Scientist: This site on the energy transducer TonB from Sphingomonadales mixes greasy side chains with charged and polar ones. Burying the first kind releases water, while burying the second costs energy unless a partner is supplied. How does a nanobody cope with both?

The target is: MAFNLTPGLRRRPDRPAAAPYGPPAPPSSAPGDSERVGTAPNGEPLYAAQWYEEPRAEMLRSYLSTARGPGWGLIACRTAPDFRVEDCVPLDEYPQGSQINRSVLAAAWEFRVRPPRRGGESLVGAWVRIRIDYDLRRQP

The starting binder is: EVQLVESGGGLVQPGRSLTLSCAASGFTISGRPMGWYRQAPGKQRELVAAIIGDLEIYADSVKGRFTISRDNAKNSIYLQMNSLRPEDTALYYCAAFDREEEQFYWGQGTQVTVSS

In silico complex, binder last:
């Protein structure tokens, strides 16, 4: 497995709900709400992505075949129905000029992410940040 | 302080050309993804073109007509817009993403109006 999800996409501890299937207590966030990590290109909140289905390593490798790793790519995308993403824009990449971010953008039509959540509701159309780590040493 | 200043917009007839410029100050554009975005009235801001290292990325609606370029010595990017159409009418913004603040830096925009 040559690729990792990065900050904001992995929750270390399970946060217990205030009560099983009961209403959550705090108004500032409900259990399972997405973490805001920035601002999207249209001025709306940008949230950390959560995979509905993690990209397969072999799929990512075919897109990254022209990129120079190791490194990472960072994009922002608008979530769409059926866990798809649209309107993706580049944010950054490392190393600069590695072509990782171009490859990540090309692969994005295959990504399946959960729309951001607020108050227990999915916000299809809200924006997510996606980071793909490219680590050559972990190729199968 | 970070600033992006766009220029070169104006009113042009369909089929004509314009060149937009974006001068950056307060940071070095070399090695950073930079982009041109546009927002038409009543629509969301959309990517027009981006430059990532030596790579150029274009929205499908502008491929073959627009060209992004970068001049590191002038700390500037450009957008050459050819064969302009009325649907290209929008406020055009230069942008860079600040990874530390996790937000875009935007210029004030330059208006492009293609009369029909």
């Amino acid at each position: 497995m040559a690729f990792n999800l990065t900050p904001g996409l992995r929750r270390r501890p399970d946060r217990p709900a205030a009560a099983p299937y009961g209403p959550p207590a705090p108004p500032s966030s409900a259990p399972g709400d997405s973490e805001r990590v920035g601002t999207a290109p249209n001025g709306e909140p940008l949230y950390a992505a959560q995979w509905y289905e993690e990209p397969r390593a072999e799929m990512l490798r075919s897109y990254l075949s022209t990129a120079r790793g190791p490194g990472w790519g960072l994009i922002a995308c608008r979530t769409a129905p059926d866990f798809r993403v649209e309107d993706c824009v580049p944010l950054d990449e490392y190393p600069q000029g590695s072509q990782i971010n171009r490859s990540v953008l090309a692969a994005a039509w295959e990504f399946r992410v959960r729309p951001p959540r607020r108050g227990g509701e999915s916000l299809v159309g809200a924006w997510v940040r996606i980071r793909i780590d490219y680590d050559l040493r972990r190729q199968p | 302080e970070v600033q992006l200043v766009e220029s070169g917009g104006g009113l042009v007839q369909p089929g004509r050309s314009l060149t937009l410029s974006c001068a950056a100050s307060g940071f070095t554009i070399s090695g950073r993804p930079m982009g041109w975005y546009r927002q038409a009235p009543g629509k969301q801001r959309e990517l027009v073109a981006a430059i990532i290292g030596d790579l150029e990325i274009y929205a499908d609606s502008v491929k073959g007509r627009f060209t992004i370029s970068r001049d590191n010595a002038k700390n500037s990017i450009y957008l050459q817009m050819n064969s302009l159409r009325p649907e290209d009418t929008a406020l055009y913004y230069c942008a860079a993403f600040d990874r530390e603040e996790e937000q875009f830096y935007w210029g004030q925009g330059t208006q492009v109006t293609v009369s029909s």

Colleague: We can compare each mutant with the parent sequence, meaning the best design up to that point. All the structures and binding effects here come from computation, not measurement.

Scientist: What happens with G53L and L55Q in the binder's CDR2 loop?

Colleague: Predicted affinity decreases, so the parent sequence stays. Binder G53 only grazes target G97, while L55 rests against target Q99 and R102. The mutant has no reliable pose. Glutamine may suit the carbon stems of those side chains less well than leucine, or the loop may need glycine's flexibility.

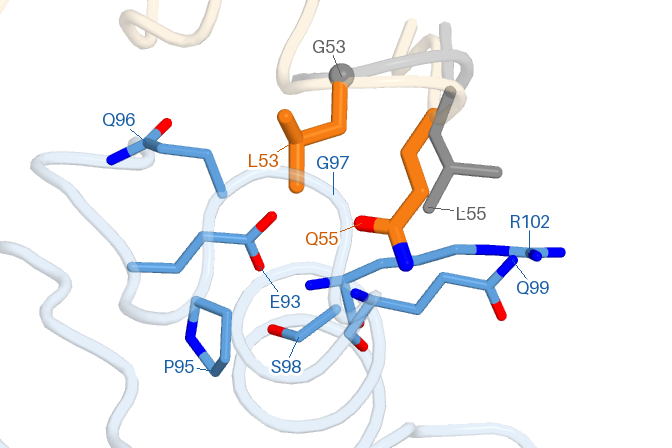
G53L and L55Q are laid onto the parent's pose near target G97, Q99 and R102, with old side chains gray, new ones orange and target residues blue. Throughout, dashed lines are the polar contacts of just the one model drawn; the text goes by what most predictions agree on, which may be fewer bonds.

Scientist: What about F97W and E102G in CDR3?

Colleague: These swaps are expected to enhance affinity, and both enter the parent sequence. Binder F97 contacts target L91, and the larger tryptophan also reaches target L46 and D92. Binder E102 gives up its salt bridge to target R129, but glycine keeps the backbone hydrogen bond to target T39, which needs no side chain. The broader ring may outweigh the lost charge pair, though neither swap is tested alone.

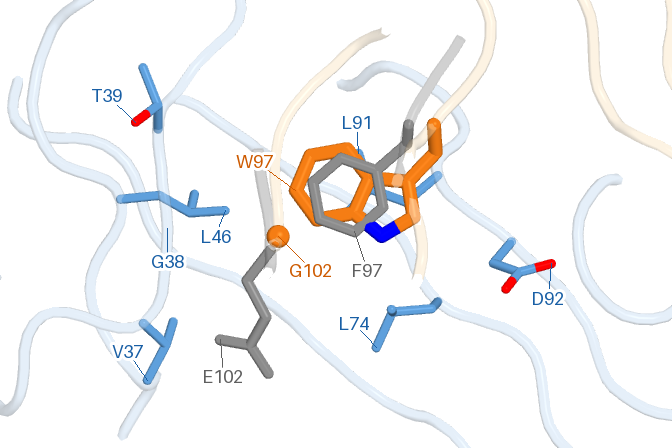
F97W and E102G are shown with target T39, L46, L91 and D92.

Scientist: And W97L with F104L, in the same loop?

Colleague: That pair is predicted to destabilize the complex greatly and is dropped. In the parent sequence both rings lie against target L91, with W97 also meeting target L46 and D92, and F104 meeting target P41. The mutant cannot be placed with confidence. Leucine is still hydrophobic, so the size or flatness of a ring probably matters at one or both positions.

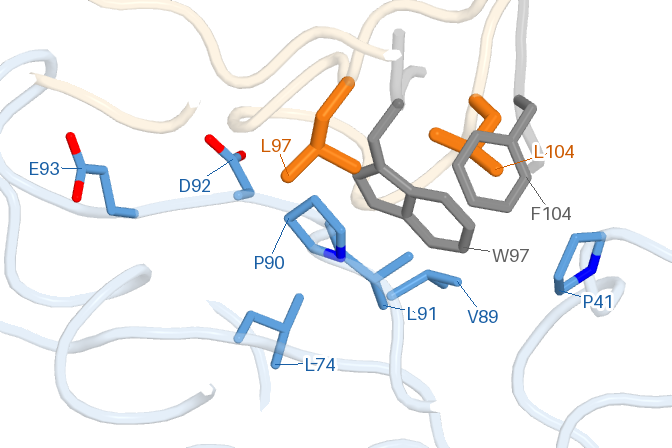
W97L and F104L are laid onto the parent's pose beside target P41, L91 and D92.

Scientist: How does P33H in CDR1 fare with G102S?

Colleague: It is expected to reduce affinity, so neither swap stays. Binder P33 touches target P90 and D92, whereas histidine touches P90 and L91 and hydrogen-bonds to the P90 backbone. Serine preserves the bond to target T39. However, the binder shifts, losing the packing of its A50 on target P90 and its Q44 on target N42. The new hydrogen bond may not repay that displacement.

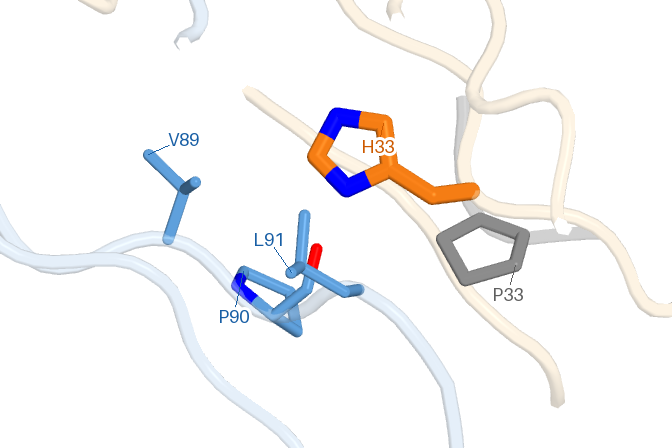
P33H is shown near target V89, P90 and L91, with the old binder laid onto the new pose.

Scientist: Suppose P33H comes with I52W in CDR2.

Colleague: Predicted affinity decreases here too, and the parent sequence stands. Histidine again bonds to the backbone of target P90. Binder I52 contacts target P90, N101, R102 and L105, and tryptophan trades the last two for D92 and E93. The pose moves, separating binder Q44 from target N42 and binder A50 from target P90. Both histidine mutants shift, which suggests limited room at position 33.

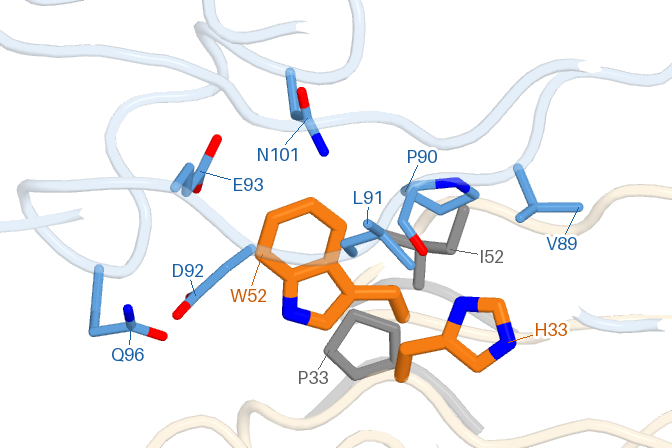
P33H and I52W appear with target P90, D92, E93 and N101, with the old binder laid onto the new pose.

Scientist: What do P33A and I52L do at those positions?

Colleague: Predicted affinity increases sharply, making this the parent sequence. Alanine contacts target L91 in place of P90 and D92. Leucine keeps target P90 and N101 and exchanges R102 and L105 for D92 and E93. As the binder resettles, its L55 reaches target P90 and its D54 gains a backbone hydrogen bond with target R102. Leucine meets the same residues that tryptophan does, so fit may matter more than the list of neighbors, although the effects of the two swaps cannot be separated.

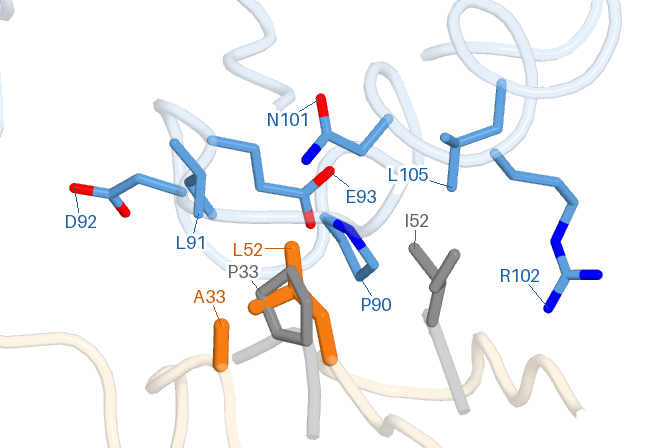
P33A and I52L are shown among target P90, L91, D92, E93 and N101.

Scientist: How about S30F in CDR1 with L55W?

Colleague: The mutant is predicted to destabilize the complex and is set aside. Either residue at binder position 30 merely brushes target Q96. Binder L55 contacts target P90, N101, R102 and L105, but tryptophan retains only the last two. Binder L52 also loses target P90 and D92, and binder D54 loses its hydrogen bond. The bulky ring may unseat CDR2.

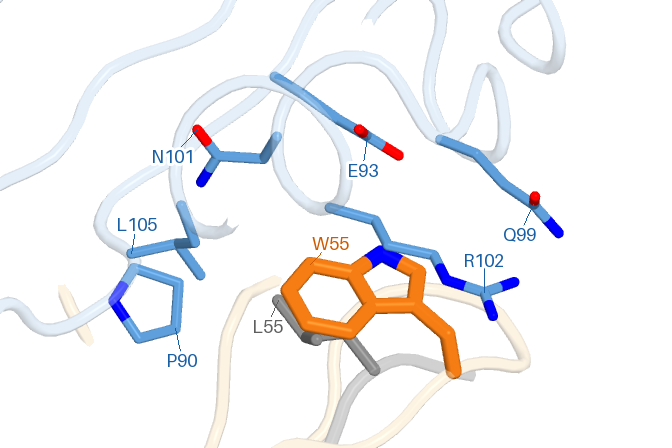
L55W is shown with target P90, N101, R102 and L105.

Scientist: And G31N in CDR1 with W97R?

Colleague: They are expected to reduce affinity by a wide margin, so neither is kept. Asparagine makes fuller contact with target Q96 than glycine does. Arginine still meets target L91, as tryptophan does, but the pose shifts. Those contacts don't explain the size of the loss. One plausible cost is pressing a charged group against a greasy leucine.

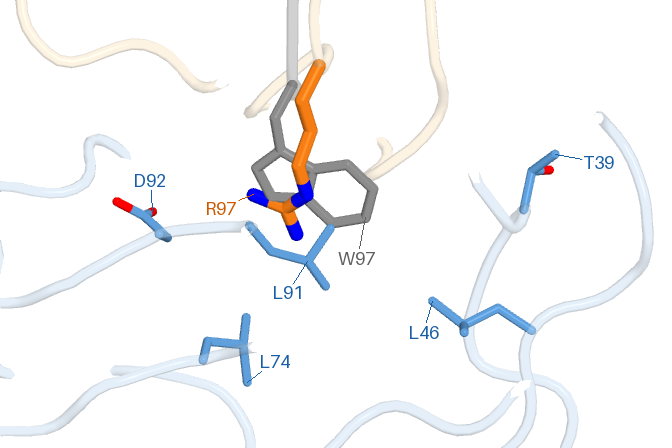
W97R is shown near target L46, L74, L91 and D92.

Scientist: What follows from L52H and F104I?

Colleague: Predicted affinity decreases steeply, and the parent sequence is retained. Histidine keeps leucine's neighbors and adds a hydrogen bond to target N101, though binder D54 loses its bond to target R102. Isoleucine holds target P41 but lacks phenylalanine's contact with L91. Burying a polar ring, uncovering L91, or both could be responsible.

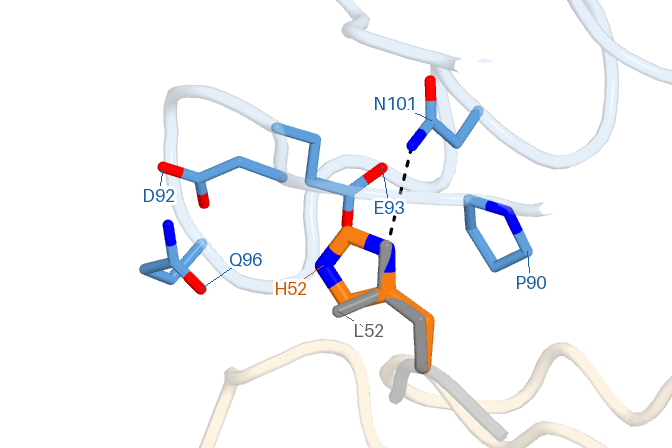
L52H is shown with target P90, D92, E93 and N101.

Scientist: What about L55E with F104V?

Colleague: These swaps are expected to reduce affinity greatly and are not carried forward. Binder L55 normally lies across target P90 and the helix bearing L105, while F104 spans target P41 and L91. No trustworthy pose emerges for the mutant. Glutamate could in principle pair with target R102, but it is costly to bury, and valine is probably too short to replace the ring.

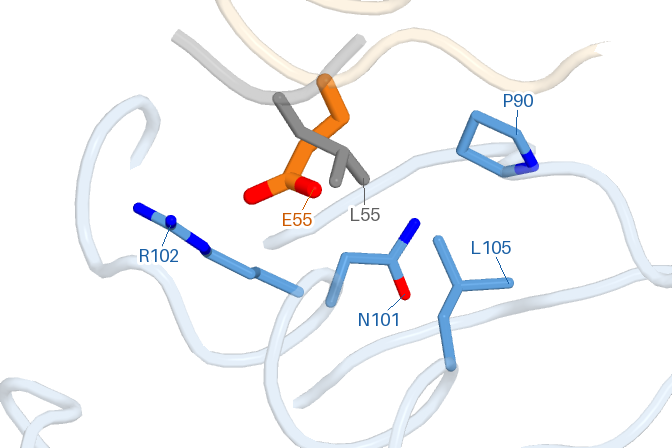
L55E is shown near target P90, N101, R102 and L105.

Scientist: How do G31Q and D54S compare?

Colleague: Predicted affinity is essentially unchanged, so the parent sequence stays. Where glycine only skims target Q96, glutamine rests against it and hydrogen-bonds to the backbone of target G97. Serine keeps aspartate's backbone bond with target R102 and adds hydrogen bonds to target Q99 and R102. These extra bonds may simply replace ones made with water.

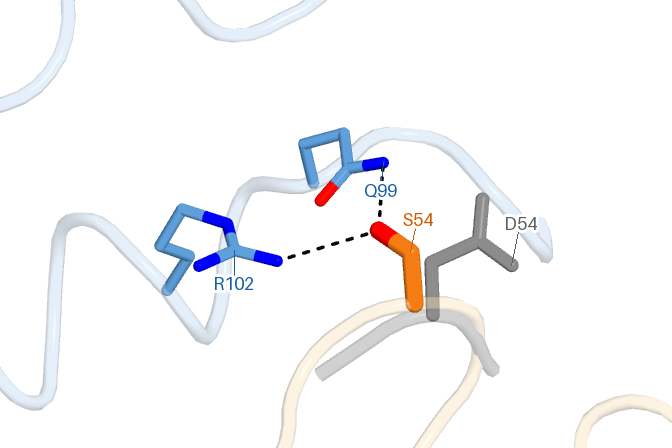
D54S is shown with target Q99 and R102.

Scientist: What if G31T accompanies I57F in CDR2?

Colleague: Predicted affinity decreases, and both swaps are left behind. Threonine leans on target Q96 more than glycine does. Binder I57 lies against target V89 and P90, but phenylalanine contacts target L105 instead, and binder L52 also loses P90. The ring may be too bulky to let CDR2 settle against that strand.

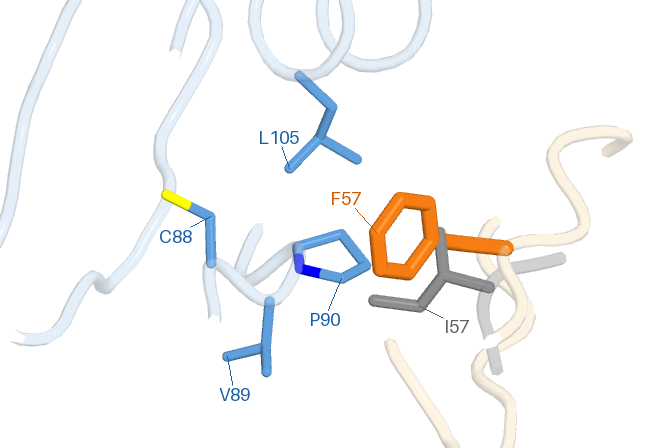
I57F is shown near target C88, V89, P90 and L105.

Scientist: And R99E with F104M, both in CDR3?

Colleague: They are predicted to destabilize the complex severely, so both are dropped. Binder R99 forms a salt bridge with target D92, and glutamate puts a negative charge beside that acid instead. Methionine loses target L91 and scarcely reaches P41, and the pose shifts. Repulsion and lost packing probably both contribute.

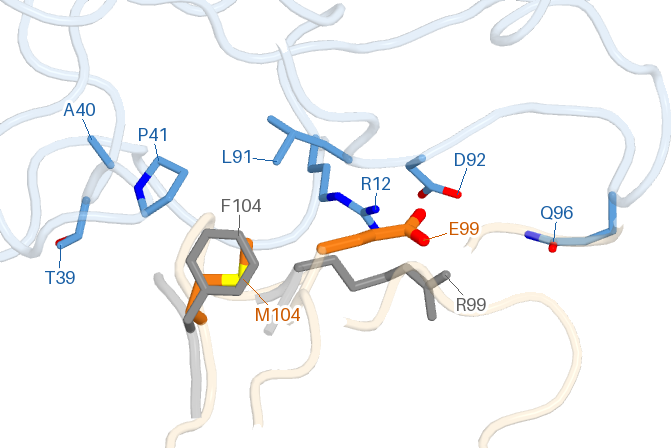
R99E and F104M are shown with target P41, L91 and D92.

Scientist: What does D54S do alongside I57L?

Colleague: The pair is predicted to stabilize the complex and joins the parent sequence. Here serine lacks aspartate's bond with target R102 and only grazes Q99. Leucine exchanges isoleucine's packing against target V89 and P90 for light contact with those residues, C88 and L105. Binder R99 gains packing against target D92, but otherwise the contacts offer little explanation, and neither swap can take sole credit.

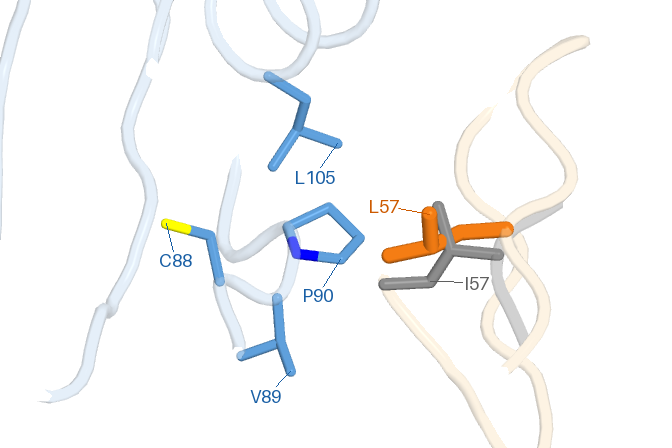
I57L is shown near target C88, V89, P90 and L105.

Scientist: How about W97Y and Q103G in CDR3?

Colleague: Predicted affinity holds about steady, and the parent sequence is kept. Tyrosine preserves tryptophan's contact with target L91 and adds D92, while binder F104 picks up target A40. Binder position 103 hardly meets target T39 with either residue. Another large aromatic ring appears to be tolerated at position 97.

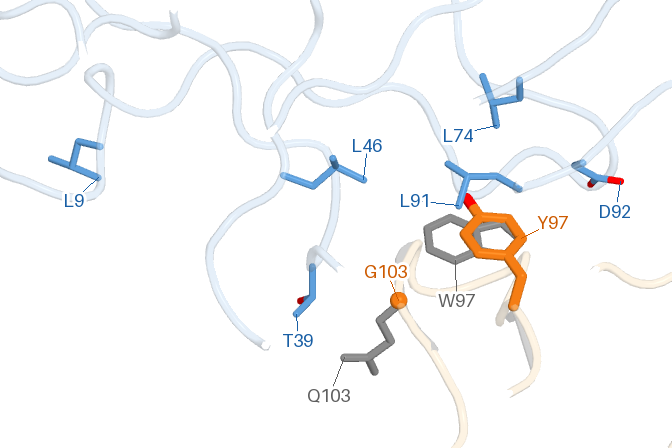
W97Y and Q103G are shown with target T39, L46, L91 and D92.

Scientist: Which design comes out on top?

Colleague: The one carrying P33A, I52L, D54S, I57L, F97W and E102G. Its predicted affinity is far above the starting binder's, and its interface is modelled with confidence.

Its sequence is: EVQLVESGGGLVQPGRSLTLSCAASGFTISGRAMGWYRQAPGKQRELVAAILGSLELYADSVKGRFTISRDNAKNSIYLQMNSLRPEDTALYYCAAWDREEGQFYWGQGTQVTVSS

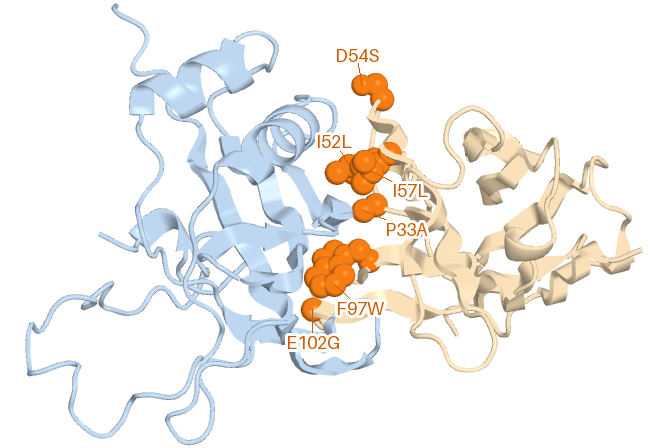
The whole complex is shown with the target pale blue, the binder pale orange and the side chains that differ from the start as orange spheres.

Scientist: So what does this target want from a binder?

Colleague: The predictions favor hydrophobic cover for target V89, P90, L91 and P41, with a positive partner for target D92. In the binder's CDR3, that means tryptophan or tyrosine at 97, phenylalanine at 104 and arginine at 99, while glycine at 102 suffices for the backbone bond to target T39. They also favor a small residue at binder position 33 and leucines at 52, 55 and 57, near target P90 and the neighboring helix. Binder L47 and A50 cover target V89 and P90, and binder Y37 and W106 meet target P41.

Because the swaps come in pairs, blame for any single one is an inference. Still, the predictions disfavor bulky rings at binder positions 33, 52, 55 and 57, polar or charged replacements for L55, an acid at 99, and loss of the ring at 97 or 104. Close-fitting nonpolar packing appears to count for more here than extra hydrogen bonds.